Student: The target is an HMA domain-containing protein from Planctomycetia, with this sequence: MLALLMLLAVAAPQSNAAPPAQSQPQTQTANKPLPPGVVQVQLDSLHCPSCAKQIARNLYKTPGVMRVRTDMKKDQVWITAQPKKQLDLAQVWQATKIKDAAPVTLRIGDRVFAAKDFEKAAETAARSTPAAQR

The starting design is a 93-residue minibinder: QEESEEDEELENNLRLVAQEIKEIGGDDENYISEAKRNRMRSAFREVRKIKDPEKRARLIPELYKIIRYALLSDDDDELEEIAQKVIRDVEEE

Where do they meet?

Tutor: Mainly along a target helix carrying Ala52, Lys53, Ala56, Arg57, Tyr60 and Lys61, and on the loop and strand that follow. All structures and binding effects here are inferred by computation, not observed in experiments.

From the binder's first helix, Glu20 hydrogen-bonds to target Tyr60 and forms a salt bridge with target Arg67, while Ile24 covers the two alanines. The binder's third helix sets Lys65, Arg68, Tyr69 and Leu72 around that same tyrosine, and its Glu62 hydrogen-bonds to target Gln82.

Student: Each candidate mutates the best binder so far, the incumbent. True or false: Lys65 to Arg would boost affinity for the target.

Tutor: True, predicted affinity goes up greatly. Lysine lies against target Tyr60 and Val65 and hydrogen-bonds to the backbone of Thr62 and Val65. Arginine bonds to the target's Tyr60 backbone instead, and extends the packing to Thr62 and Pro63. Binder Pro61 also gains contact with target Gln82, and binder Glu62 a bond to the backbone of target Gly64. The broad, flat guanidinium group probably fits this helix end and loop better. This candidate becomes the incumbent.

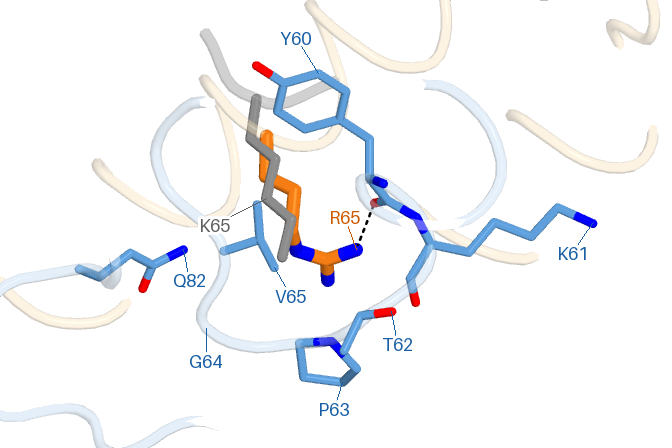
Lys65 to Arg beside target Tyr60 through Val65 and Gln82, with the old side chain gray, the new one orange and target residues blue. In every panel, a dashed line is a polar contact in that particular model; only those that persist from model to model count as bonds in the text.

Student: Does Ile60 to Leu improve binding?

Tutor: No, it makes predicted binding worse. Neither side chain at this third-helix position touches the target consistently, so the contacts don't explain the loss.

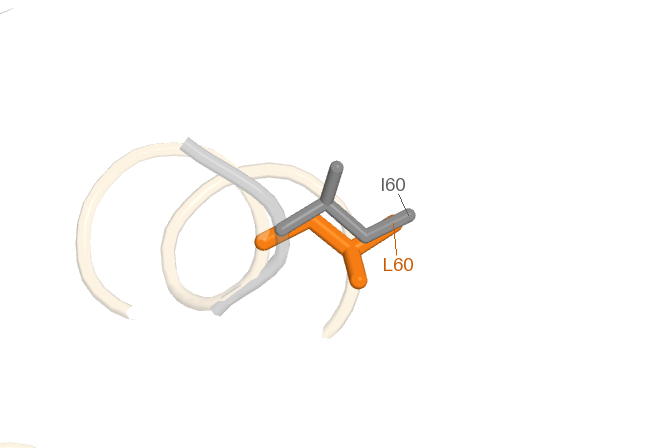
Ile60 to Leu, with no target residue close enough to draw.

Student: True or false: a candidate with Asn12 to Gln, Asn13 to Ile and Tyr69 to Trp would outperform the incumbent.

Tutor: False, it is expected to underperform. Binder positions 12 and 13, in the first helix, stay off the interface. Trp69 keeps tyrosine's contacts with target Arg57 and Lys61 and adds Tyr60, but binder Glu20 loses its hydrogen bond to that residue. This candidate alone cannot show which mutation is responsible.

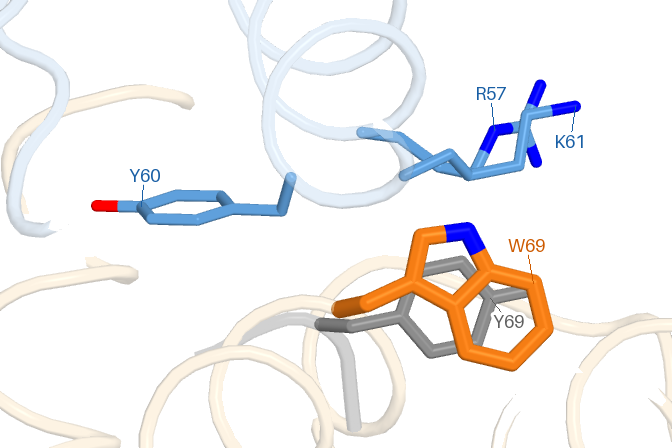
Tyr69 to Trp beside target Arg57, Tyr60 and Lys61.

Student: How would you characterise the impact of Tyr69 to Trp, Leu72 to Trp and Ser73 to Asp on the bound state?

Tutor: The modelled bound state is severely destabilised, with no reliable placement of the binder. In the incumbent, Leu72 nestles among target Lys53, Ala56, Arg57 and Tyr60, and binder Tyr69 and Ser73 also touch that arginine. Tryptophan may be too bulky for leucine's space, but there are no trustworthy new contacts to check that against.

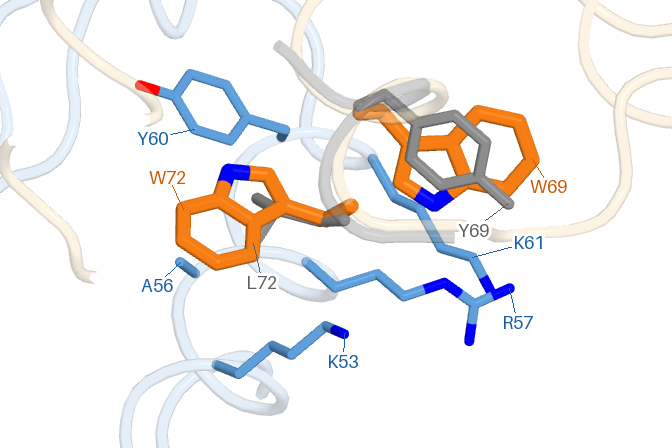
Leu72 to Trp and Tyr69 to Trp, with target Lys53, Ala56, Arg57, Tyr60 and Lys61.

Student: Is Asn12 to Gln with Ala57 to Glu and Pro61 to Tyr an upgrade over the incumbent?

Tutor: No, it's a sideways move in the predictions. In the binder's third helix, Pro61 touches target Gln82, whereas tyrosine also reaches target Met66 and Pro83, and the binder shifts. The other two positions make no lasting contact before or after. The added packing brings no net gain.

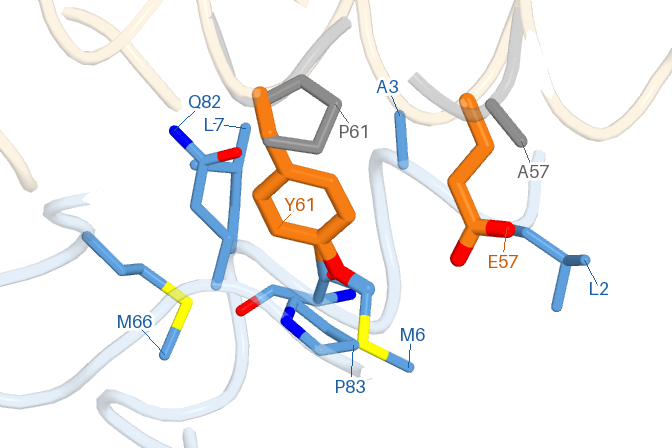
Pro61 to Tyr and Ala57 to Glu, with the old binder laid onto the new pose and target residues including Met66, Gln82 and Pro83.

Student: True or false: Arg68 to His would boost affinity.

Tutor: False; computed affinity goes down. Both side chains lean on target Tyr60, but only arginine hydrogen-bonds to the backbone of target Met66. The binder also moves, losing the bonds from its Glu20 to target Tyr60 and its Glu62 to target Gly64. Arginine's reach seems worth the cost of sitting near the target's positive Arg67.

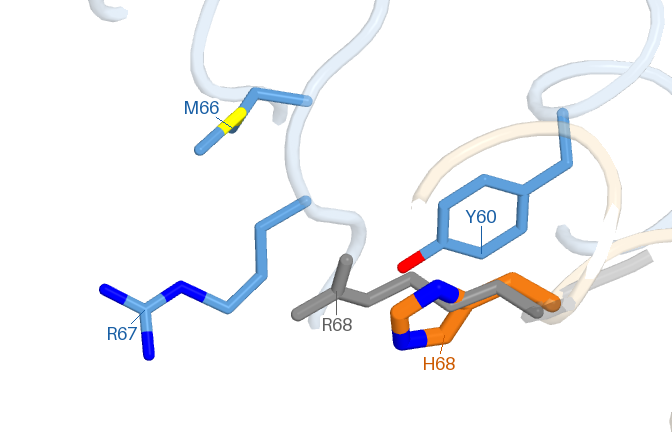
Arg68 to His beside target Tyr60, Met66 and Arg67.

Student: Does Asn12 to Gln alone improve binding?

Tutor: No, it's predicted to be roughly neutral. The amide side chain grows by one carbon, and neither version engages the target.

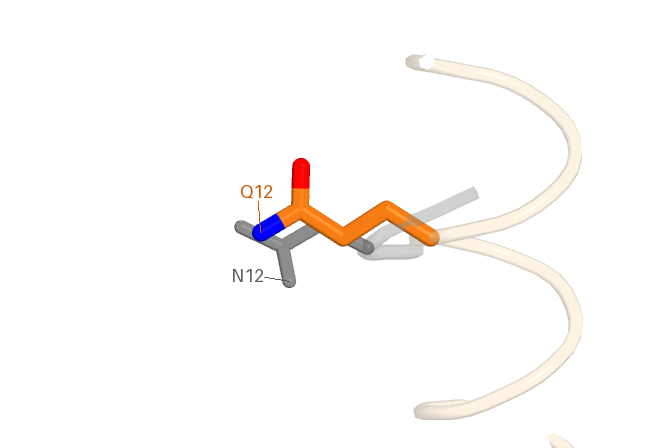
Asn12 to Gln, with no target residue within drawing range.

Student: True or false: combining Glu23 to Arg, Ile24 to Met and Ser73 to Asn would beat the incumbent.

Tutor: False, it is predicted to fall far short. Binder Glu23, in the first helix, forms a salt bridge with target Arg69, which the charge reversal removes. Met24 keeps isoleucine's contact with target Ala56 but loses Ala52. Asn73, in a binder loop, touches target Arg57 as serine does. The lost charge pair is a plausible cause, though it isn't isolated.

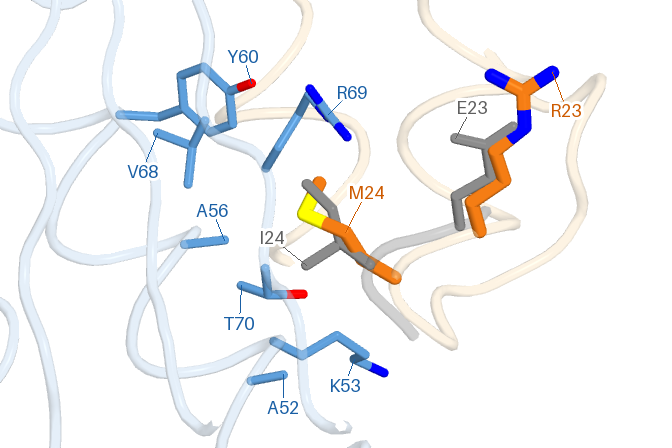
Ile24 to Met and Glu23 to Arg, with target residues including Ala52, Ala56 and Arg69.

Student: How does Tyr69 to Trp by itself affect the bound state?

Tutor: Its computed stability is essentially unaltered. The larger ring keeps target Arg57 and Lys61 and adds Tyr60, yet either aromatic appears to serve against the long carbon stems of those basic residues. The incumbent still carries only Lys65 to Arg.

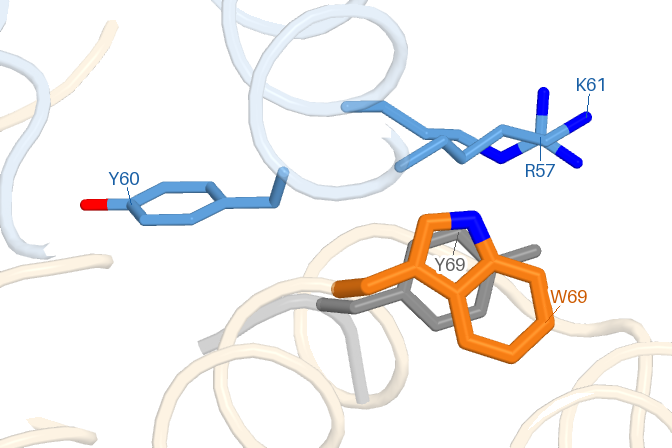
Tyr69 to Trp with target Arg57, Tyr60 and Lys61.

Student: Is Ala57 to Glu with Tyr69 to Trp and Ile82 to Met an upgrade?

Tutor: Yes, it's a predicted upgrade. In the binder's fourth helix, Ile82 only grazes target Lys61, while the longer, flexible methionine settles against it. Trp69 contacts the same lysine, along with target Arg57 and Tyr60, and binder position 57 stays off the interface. Methionine and tryptophan may enclose the lysine's stem together. Tryptophan alone ties, but that doesn't single out either companion. All three mutations enter the incumbent.

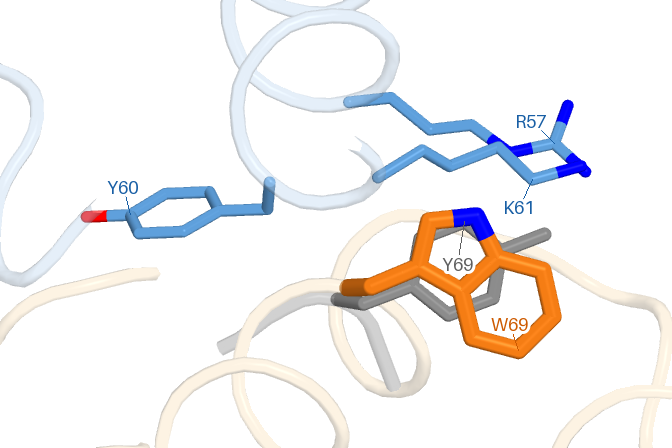
Tyr69 to Trp next to target Arg57, Tyr60 and Lys61.

Student: True or false: Leu72 to Ile would raise affinity.

Tutor: False; predicted affinity drops. Isoleucine retains target Lys53, Ala56 and Arg57 but loses leucine's contact with Tyr60. The two are the same size, so shape probably matters: isoleucine branches nearer the backbone, which changes its reach and suits a helix less well.

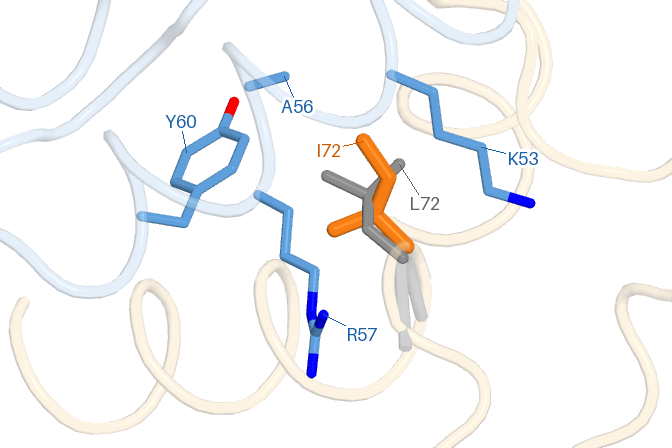
Leu72 to Ile among target Lys53, Ala56, Arg57 and Tyr60.

Student: Does Asn12 to Gln improve binding in this incumbent?

Tutor: No, modelled binding is again about level. The position still has no stable target contact with either residue, and asparagine stays.

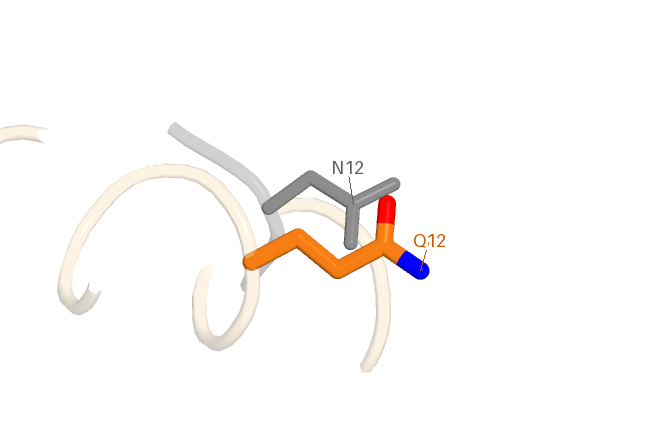
Asn12 to Gln, with no target residue near enough to show.

Student: True or false: a candidate with Gly25 to Gln, Pro61 to His and Met82 to Glu would outperform the incumbent.

Tutor: False, it is predicted to underperform. Gln25, in a binder loop, rests on target Lys53, which glycine only brushes. His61 adds target Pro83 but loses proline's backbone hydrogen bond to target Gln82. Glu82 gives up methionine's packing on target Lys61 and forms no lasting salt bridge, despite the opposite charge. Either loss could contribute, as could replacing a flexible glycine.

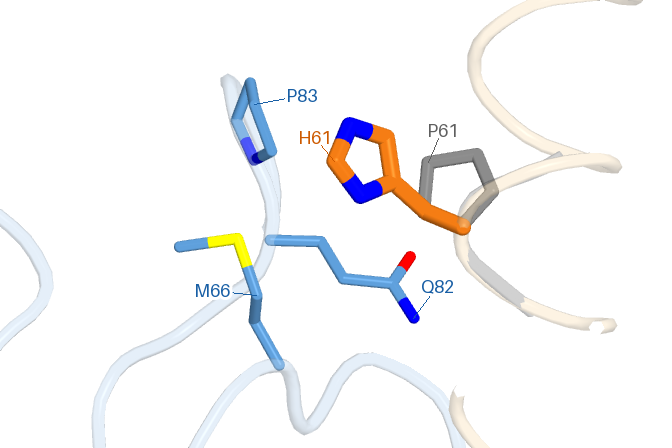
Pro61 to His beside target Met66, Gln82 and Pro83.

Student: How would you characterise the impact of Asn13 to Ile on the bound state?

Tutor: The modelled bound state is destabilised. Neither residue holds a target contact, and elsewhere the binder gains some: Ile24 with target Ala52 and Lys53, and a salt bridge from Asp27 to that lysine. The contacts leave this result unexplained.

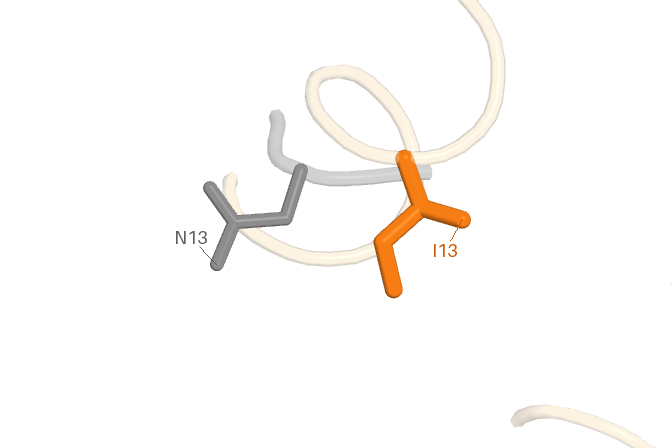
Asn13 to Ile, with no target residue close enough to appear.

Student: Is Glu20 to Arg with Ile24 to Phe and Leu72 to Glu an upgrade?

Tutor: No, it's a steep predicted downgrade, and no dependable bound arrangement emerges. The old contacts suggest possible reasons. Arginine replaces the acidic partner of target Arg67, phenylalanine adds bulk over target Ala56, and glutamate puts a charge into leucine's snug site beside target Tyr60. Their shares can't be separated.

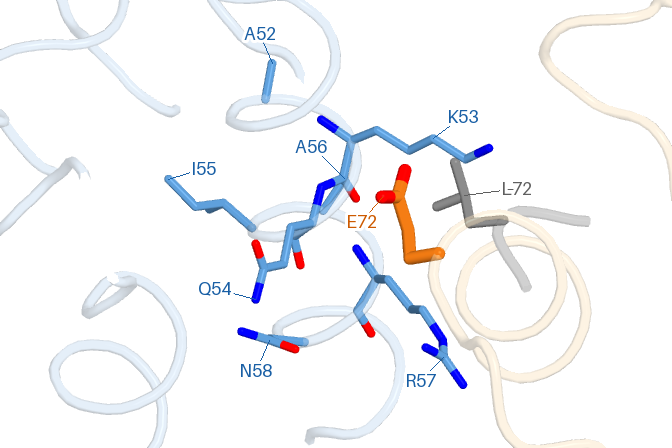
Leu72 to Glu, with the candidate laid onto the incumbent's pose beside target Ala52 through Asn58.

Student: True or false: Glu9 to Val would boost affinity.

Tutor: False; expected affinity stays level. This first-helix position has no regular partner on the target, whether acidic or hydrophobic, so the incumbent stands.

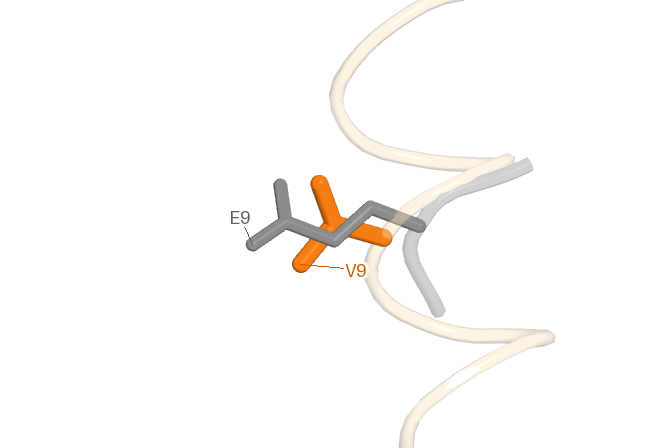
Glu9 to Val, with no target residue near enough to draw.

Student: Does Glu62 to Lys improve binding?

Tutor: No, it makes predicted binding much worse. Glutamate hydrogen-bonds to the target's Gly64 backbone and Gln82. Lysine loses both bonds and brings a positive charge near target Lys85. Binder Glu20 also loses its bond to target Tyr60, and binder Arg65 its contact with target Pro63. Repulsion probably compounds the missing bonds.

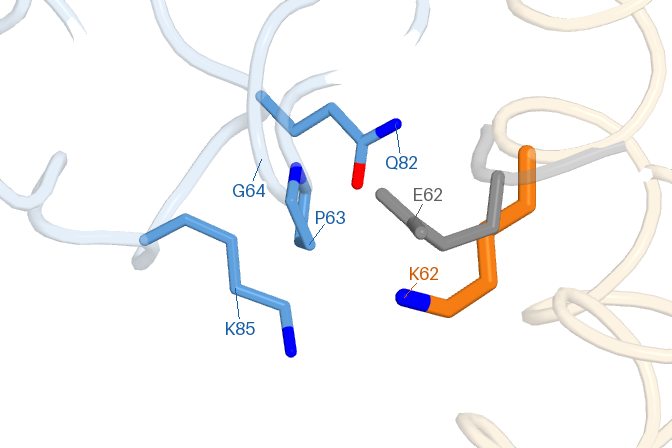
Glu62 to Lys beside target Pro63, Gly64, Gln82 and Lys85.

Student: True or false: the Glu62 to Asp candidate would outperform the incumbent.

Tutor: False, it is expected to underperform. Aspartate keeps the charge and the bond to target Gln82 but misses the Gly64 backbone, and binder Arg65 again loses target Pro63. Being one carbon shorter, it apparently cannot span both partners. The loss is milder than with lysine, suggesting that length and charge both count.

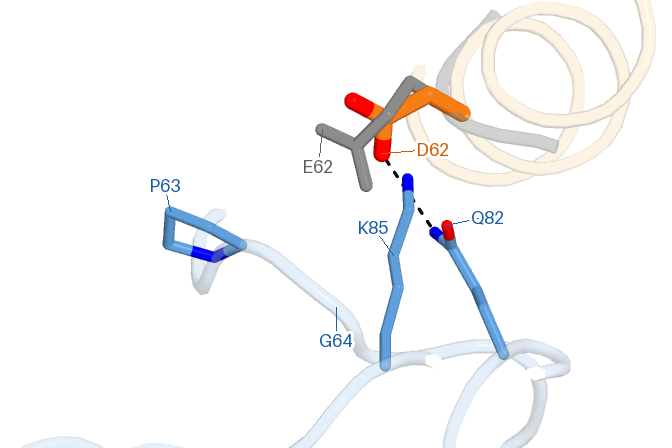
Glu62 to Asp beside target Pro63, Gly64, Gln82 and Lys85.

Student: Which design comes out best overall?

Tutor: The incumbent carrying Ala57 to Glu, Lys65 to Arg, Tyr69 to Trp and Ile82 to Met. It is predicted to bind far better than the start, with a confidently modelled interface. Its sequence is: QEESEEDEELENNLRLVAQEIKEIGGDDENYISEAKRNRMRSAFREVRKIKDPEKRERLIPELYRIIRWALLSDDDDELEEMAQKVIRDVEEE

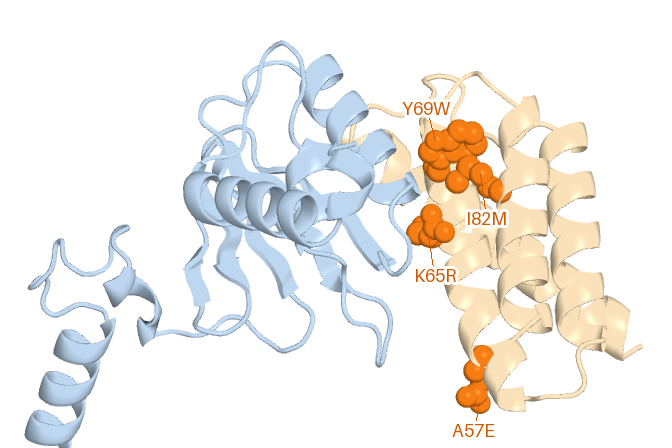
The whole final complex, with the target pale blue, the binder pale orange and side chains that differ from the start as orange spheres.

Student: So what does this target want from a binder?

Tutor: The predictions favour surrounding target Tyr60 while hydrogen-bonding to the nearby backbone. On the binder, that means arginine at 65, the clearest single gain, along with arginine at 68, leucine at 72 and glutamate at 62. Either tyrosine or tryptophan serves at 69. The best design pairs tryptophan with Met82 against target Lys61, which also forms a salt bridge with binder Glu78. In the first helix, the predictions favour keeping acidic Glu20 and Glu23 toward the target's strand arginines and Ile24 over target Ala56, though that evidence comes from combined mutations.

They disfavour reversing those acidic charges, shortening binder Glu62 or Arg68, and reshaping Leu72; bulk or charge in place of that leucine also looks risky. Extra contacts alone promise no gain, and positions off the interface need care too: the predictions tolerate the mutations at binder positions 9 and 12, but favour leaving Asn13 and Ile60 as they are.